User: The target is a PRC-barrel domain-containing protein from Streptomyces: MLFSEARGRPVIDLATAEAVGTISTCTLAGSPARITGLRLKAKGRARPEVDWDRIHAFGSDAVTVDAGDRIRDERDIEPSDPAHSRHDPLDKPVLAETGAGGGTLMDIDFDEATGEVRHLITTDGRITGDHLLEVGSYATIVTD
The starting binder is a nanobody, numbered sequentially along its chain: EVQLVESGGGLVQAGGSLRLSCVASGITISNAIMAWYRQPPGNERDWVATIHEGQSNEADSVKGRFTVSRDNAKNTLYLQMNSLEPEDTATYYCWDILRKIWGQGTLVTVSS

Modelled complex:
């Protein structure tokens, strides 16, 4: 499915039976190309983040998670936490490892059951997920 | 008015089985996100199982013993409970997640 189709879906924490927010963006990793987490829009000042492995069901009307006390605010993540190095890839440049331009990342085609990234959808076309190397603060890096 | 009504609770010996029912009225639950929760005596309400579209999931503590299902023609949610243990003693609630509607609960007591 396209990530843009998932944006705005409510995320329900099964541990509390409460909504924690709506899907805003995601984080990615390469090798294998996958969604590693969801970043949520919430009321007020909170910016919750949920790891992919906490998702119980990625449904068309909502996403259910078992996050408990593991919902973190992305603004409060410590530099030593592995999640600190995770970056939002959307609306940012795509670059080949050679430095050649690959457009802007507009959308992600992924498997809602596994989180596998099938394609990166860029202004310059589709890139298969197995070309994804890493996501930096500035750009998504791919192989040629 | 909208109601969820649980039934099928009771006293059962350890190792026994029960099937709980949750009948919905005033709403259709066929495509709803439905869940079972339980509240052990003197404790907080805990998630047990969820069913949404073609997907179901159970909490680790009940996985392999409990199965959630529904009958769309009867507008009814089920919880099949097998290999019951004393720790399963609780009031069981049916829950419509998005509509935020709780049932009244049905008591399950598992004796050793």
């Amino acid at each position: 499915m396209l990530f843009s189709e998932a944006r705005g879906r409510p995320v329900i924490d099964l541990a509390t039976a409460e909504a924690v927010g709506t899907i805003s963006t995601c984080t990615l990793a390469g090798s294998p190309a996958r969604i590693t987490g969801l970043r949520l829009k919430a009321k007020g000042r909170a910016r919750p983040e949920v790891d992919w492995d906490r998702i119980h069901a990625f449904g068309s009307d909502a996403v259910t998670v078992d996050a408990g006390d593991r919902i973190r605010d992305e603004r409060d993540i410590e530099p030593s936490d592995p999640a600190h190095s995770r970056h939002d890839p959307l609306d940012k440049p795509v670059l080949a490892e050679t430095g050649a331009g690959g457009g802007t990342l507009m959308d992600i085609d992924f498997d809602e059951a596994t989180g596998e990234v099938r394609h990166l959808i860029t202004t310059d076309g589709r890139i298969t997920g197995d070309h994804l190397l890493e996501v930096g603060s500035y750009a998504t890096i791919v192989t040629d | 008015e909208v109601q969820l009504v649980e039934s099928g609770g009771g006293l059962v010996q350890a190792g026994g089985s029960l099937r709980l029912s949750c009948v919905a009225s005033g709403i259709t639950i066929s495509n709803a996100i439905m869940a079972w929760y339980r509240q052990p005596p003197g404790n907080e309400r805990d998630w047990v199982a969820t069913i949404h579209e073609g997907q179901s999931n159970e909490a680790d503590s009940v996985k392999g013993r409990f199965t959630v299902s529904r009958d769309n023609a009867k507008n009814t949610l089920y919880l099949q409970m097998n290999s019951l243990e004393p720790e399963d003693t609780a009031t069981y609630y049916c829950w419509d997640i998005l509509r935020k509607i709780w049932g009244q609960g049905t008591l399950v007591t598992v004796s050793s």
Where does it sit?

Advisor: It covers the target's strand residues Ile12 and His56 and two loop stretches, Leu14 to Ala17 and Gly59 to Ala62. All three CDR loops take part, along with framework Tyr37, Trp47 and Trp102. Structures and binding effects here are computational predictions, not experimental measurements.

User: Does the binder mutation Glu53Leu improve binding?

Advisor: No, a large regression is predicted. Glu53, in CDR2, hydrogen-bonds to the side chain and backbone of the target's Ser60. Leucine removes a like charge near the target's Asp61 but cannot make those bonds, and the variant finds no reliable pose.

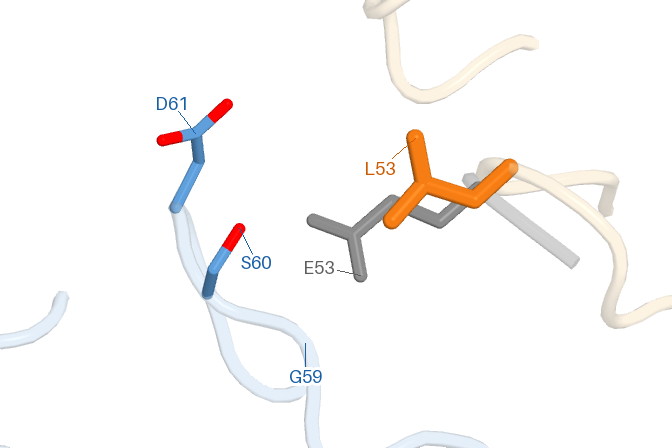
Glu53Leu laid onto the earlier pose near target Gly59, Ser60 and Asp61, with the old side chain gray, the new one orange and target residues blue. Only one of the repeated predictions is pictured each time, with dashes for its possible hydrogen bonds; the description keeps to bonds found in a majority of the models.

User: Does Ile33Val with Gln55Thr weaken or strengthen binding?

Advisor: It weakens predicted binding. CDR1's Ile33 rests on the target's Ala62, while CDR2's Gln55 grazes the target's Ala57 and Phe58. Both replacements are shorter and may lose reach, but the placement becomes uncertain and either could be responsible.

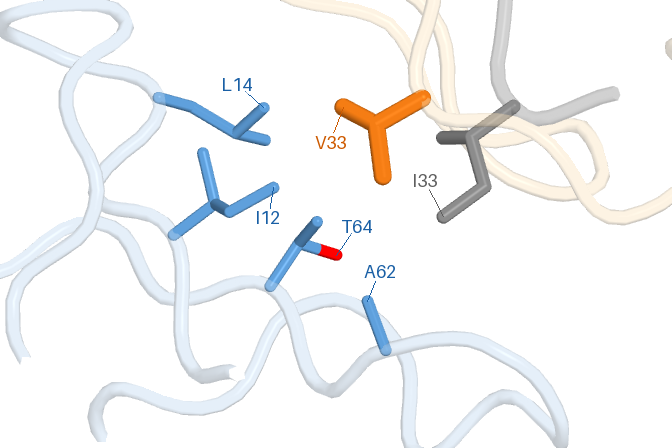
Ile33Val with target Ile12, Leu14, Ala62 and Thr64.

User: Does Glu53Ile with Trp95Tyr give the target a stronger partner than the best design so far?

Advisor: No, a much weaker one in the model, with no dependable pose. Isoleucine cannot keep the hydrogen bonds to the target's Ser60, and tyrosine offers a smaller ring where CDR3's Trp95 lies against the target's Ala17.

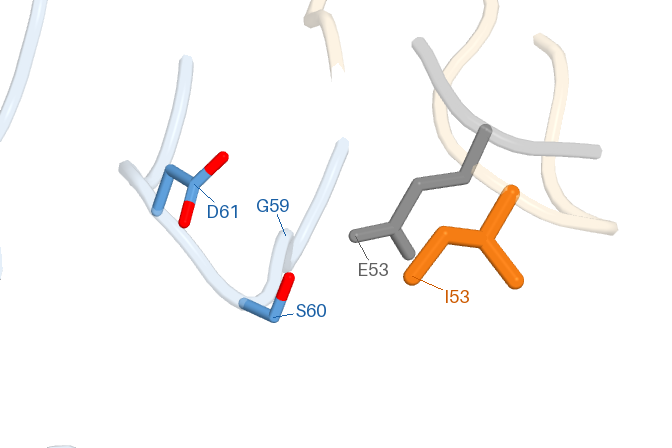
Glu53Ile with target Gly59, Ser60 and Asp61.

User: Is Asn57Lys with Leu98Met an improvement?

Advisor: No, a predicted regression. CDR2's Asn57 touches the target's His56 and hydrogen-bonds to its backbone. CDR3's Leu98 sits against the target's Ile12, Asp61 and Ala62. Longer, more flexible side chains may fit these spots poorly, though no clear pose emerges to show it.

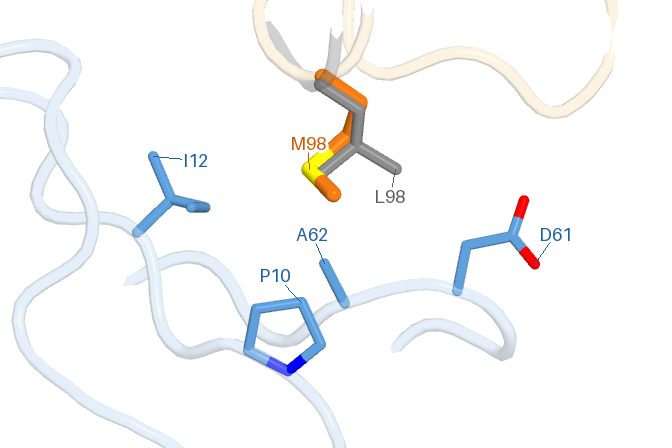
Leu98Met with target Pro10, Ile12, Asp61 and Ala62.

User: Does Thr50Trp weaken or strengthen binding?

Advisor: It greatly weakens computed binding. Thr50, in CDR2, only brushes the target's Leu14. The variant has no settled placement, perhaps because a light contact does not mean there is room for an indole ring.

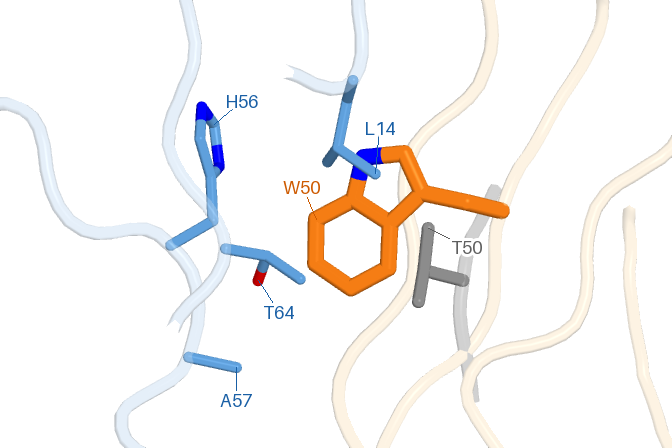
Thr50Trp with target Leu14, His56, Ala57 and Thr64.

User: Does Asn57Leu make a stronger partner?

Advisor: No, a weaker one is expected, and its pose is uncertain. Leucine is about the size of asparagine, but its side chain cannot hydrogen-bond to the backbone of the target's His56, so it may take up the space without repaying it.

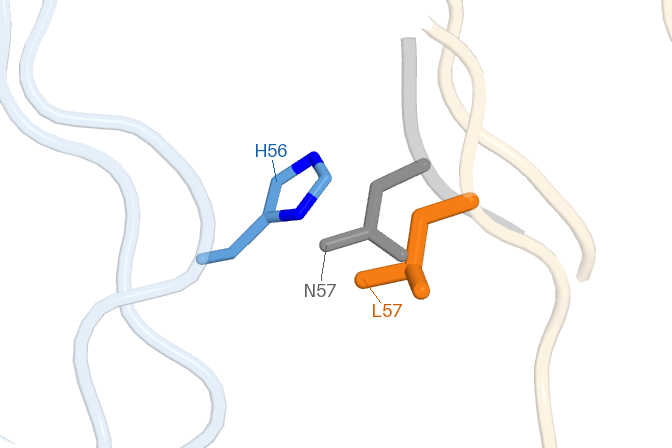
Asn57Leu with target His56.

User: Does Glu53Ser with Leu98Gln improve binding?

Advisor: No, the prediction is a large regression, without a credible pose. Serine can hydrogen-bond but may be too short to reach the target's Ser60. Glutamine puts a polar amide where leucine meets the target's nonpolar Ile12 and Ala62.

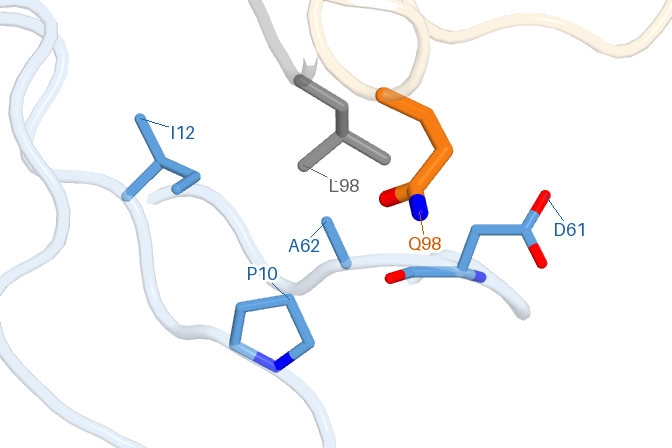
Leu98Gln with target Pro10, Ile12, Asp61 and Ala62.

User: Does Leu98His weaken or strengthen binding?

Advisor: It sharply weakens modelled binding and leaves the placement unresolved. Histidine might seem a match for the target's Asp61, but a flat polar ring probably substitutes poorly for leucine against the target's Ile12 and Ala62.

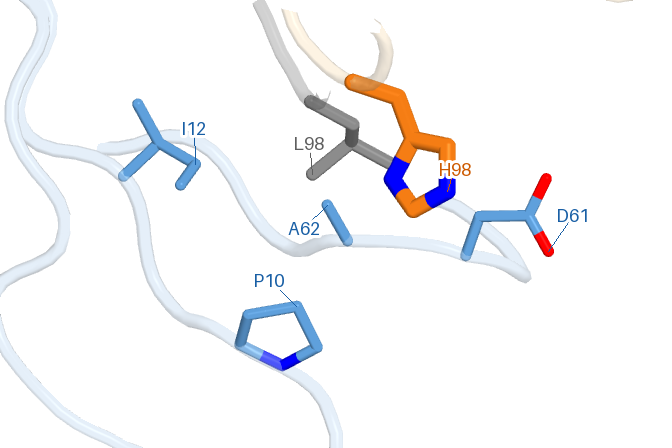
Leu98His with target Pro10, Ile12, Asp61 and Ala62.

User: Does Gln55Ser give the target a stronger partner?

Advisor: No, a weaker one by prediction, with no firm pose. Gln55 only skims the target's Ala57 and Phe58, so the contacts do not really explain the loss.

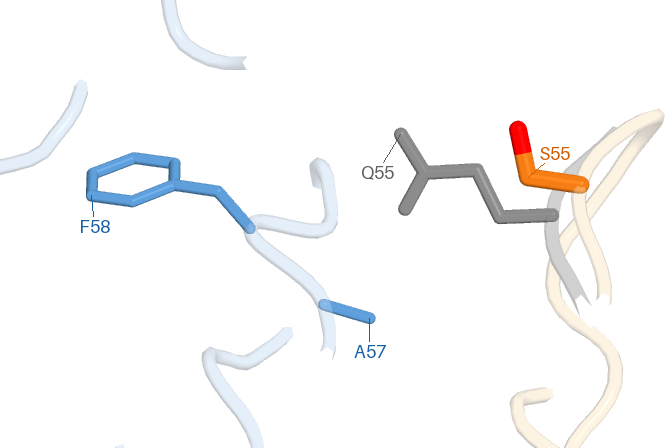
Gln55Ser with target Ala57 and Phe58.

User: Is Trp95Gly with Ile97Lys an improvement?

Advisor: No, a large computed regression, and the pose is unreliable. Glycine removes the ring lying on the target's Ala17, while lysine brings a charge to where Ile97 meets the target's Ile12. Either could undermine CDR3's hydrophobic contact.

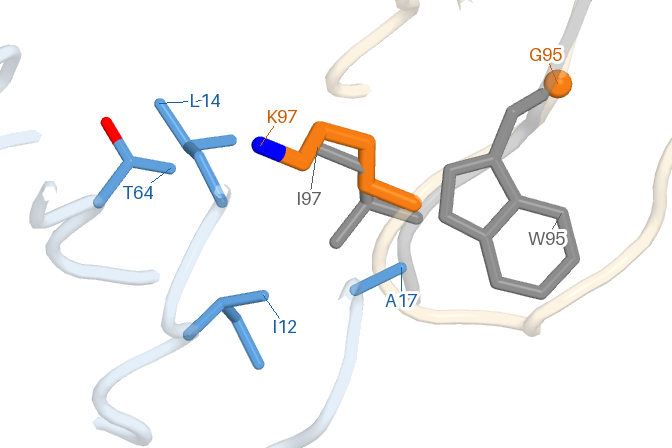
Ile97Lys and Trp95Gly laid onto the earlier pose, with target Ile12, Leu14, Ala17 and Thr64.

User: Does Thr50Asp weaken or strengthen binding?

Advisor: It weakens predicted binding severely, leaving no trustworthy pose. A carboxylate beside the target's Leu14 may be costly to bury. Together with the tryptophan result, this suggests the position suits something small and uncharged.

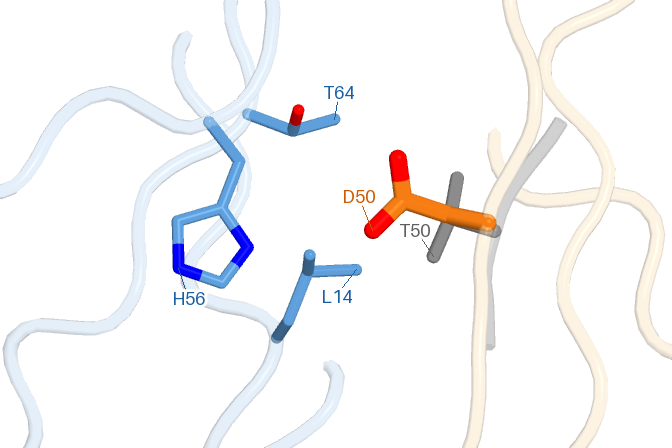
Thr50Asp with target Leu14, His56 and Thr64.

User: Does Glu53Asp make a stronger partner?

Advisor: No, a far weaker one is predicted, with no stable placement. Aspartate keeps the negative charge near the target's Asp61 but is one carbon shorter. With leucine also faring badly, reaching the target's Ser60 seems to need both length and a polar tip.

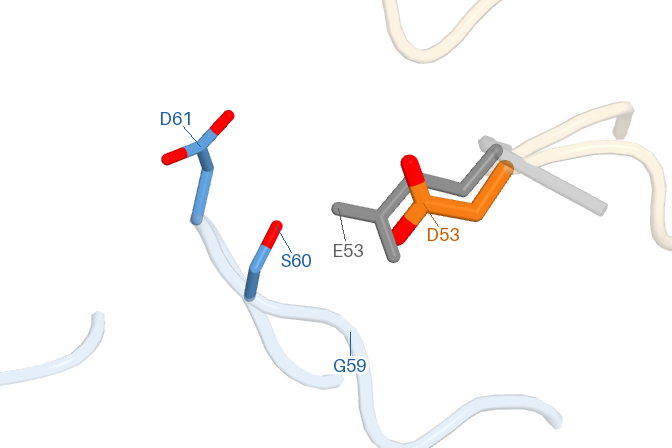
Glu53Asp with target Gly59, Ser60 and Asp61.

User: Does Ile97Leu with Leu98Phe improve binding?

Advisor: No, the model gives a large regression and no convincing pose. Both original residues lean on the target's Ile12, and both replacements are hydrophobic, so shape probably matters too. The altered branching and the bulkier ring cannot be judged separately.

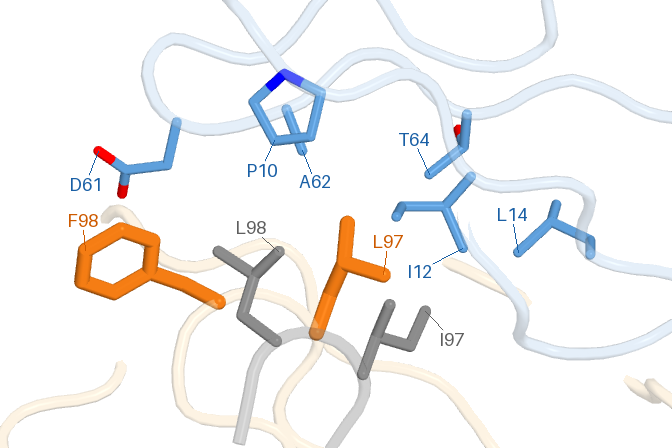
Leu98Phe and Ile97Leu with target Pro10, Ile12, Leu14, Asp61, Ala62 and Thr64.

User: Does Ala32Lys with Asn57Ala weaken or strengthen binding?

Advisor: It greatly strengthens predicted binding. This variant replaces the starting design as the best design so far, and both mutations carry forward. In CDR1, Ala32 has no consistent target contact, whereas Lys32 lightly touches the target's oppositely charged Asp61. The binder's new Ala57 gives up the asparagine's bond to the target's His56 and settles against the target's Leu14 and Ala15.

The whole pose shifts. The binder's Ile33 leaves the target's Ala62 for Ile12 and Thr64, and its backbone hydrogen-bonds to Asp61. The binder's Tyr37 loses its bond to the target's Leu14 backbone and its contact with Ala17. A small residue at 57 may permit a seating that leucine or lysine would not, but neither mutation appears alone, so neither can take the credit.

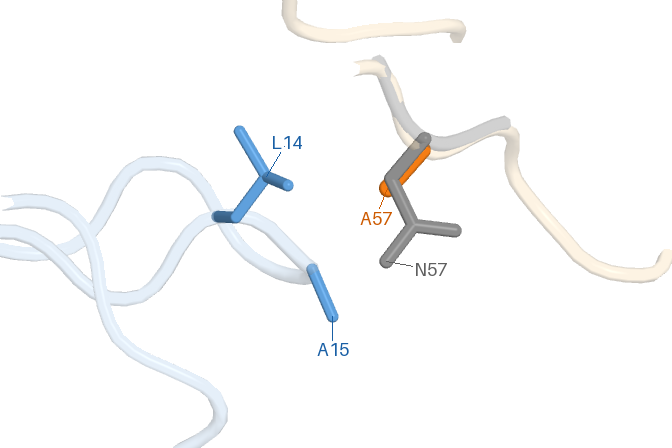
Asn57Ala with target Leu14 and Ala15, the old binder laid onto the new pose.

User: Does His52Phe with Leu98Lys give the target a stronger partner than that design?

Advisor: No, a much weaker one is expected, with no well-defined pose. In the shifted interface, CDR2's His52 hydrogen-bonds to the target's Asp61 and Thr64 and presses against Ala62 and Thr64. Phenylalanine keeps a ring but cannot make those bonds. Leu98 now lies on the target's Pro10 and Asp61; lysine could pair with the acid but may cover the proline less well.

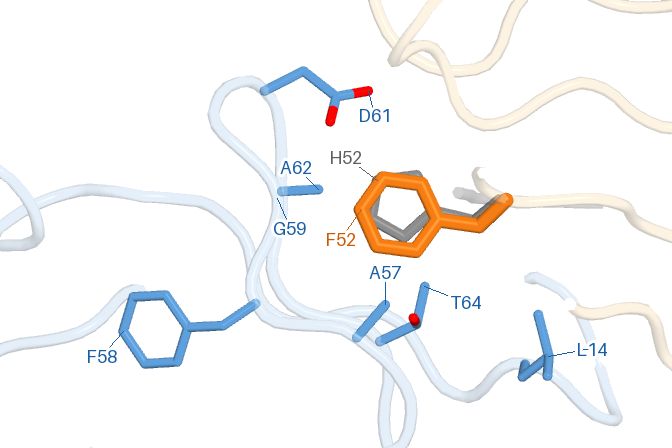
His52Phe laid onto the earlier pose, with target Leu14, Ala57, Phe58, Gly59, Asp61, Ala62 and Thr64.

User: Is Ile97Val an improvement?

Advisor: Yes, a predicted improvement, and it is kept. In the shifted pose Ile97 rests on the target's Ala17, whereas valine only grazes Ala17 and Ile12. The binder's neighboring Leu98 gains contact with the target's Ile12, so trimming one carbon may let CDR3 sit more snugly.

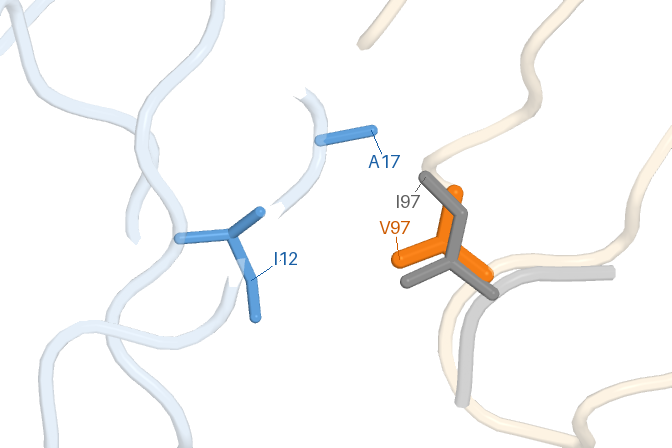
Ile97Val with target Ile12 and Ala17.

User: Which design is best overall?

Advisor: The one combining Ala32Lys, Asn57Ala and Ile97Val. It is predicted to bind far better than the start, though its modelled interface is only moderately certain.
Its sequence is: EVQLVESGGGLVQAGGSLRLSCVASGITISNKIMAWYRQPPGNERDWVATIHEGQSAEADSVKGRFTVSRDNAKNTLYLQMNSLEPEDTATYYCWDVLRKIWGQGTLVTVSS

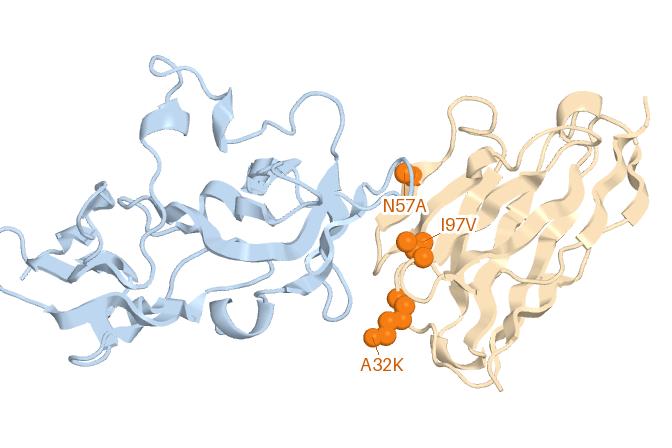
The final complex, with the target pale blue, the binder pale orange and side chains that differ from the start as orange spheres.

User: What does this target want from a binder?

Advisor: The predictions favor aliphatic side chains around the target's Ile12. The binder's Ile33 covers it along with Thr64, and Leu98 covers it along with Pro10, helped by the smaller valine at 97. Beside the target's Leu14 they favor compact, uncharged binder residues: Ala57, and Thr50, which now hydrogen-bonds to the Leu14 backbone. Framework Trp47 lies over the target's Ala15 and Thr16.

The target's Asp61 is the polar hub, touched by the binder's Lys32 and hydrogen-bonded by the Ile33 backbone and His52. That histidine also bonds to the target's Thr64 and the Ala62 backbone, which suggests a need for a polar ring. The binder's Glu53 ends up against the target's Ala57 and Gly59, still near Asp61, and Gln55 against His56.

The predictions argue against bulk or negative charge at binder position 50, leucine at 57, histidine at 98, shortening Gln55, and making Glu53 shorter or hydrophobic. Those preferences come from the starting pose, so they are less certain for the shifted one.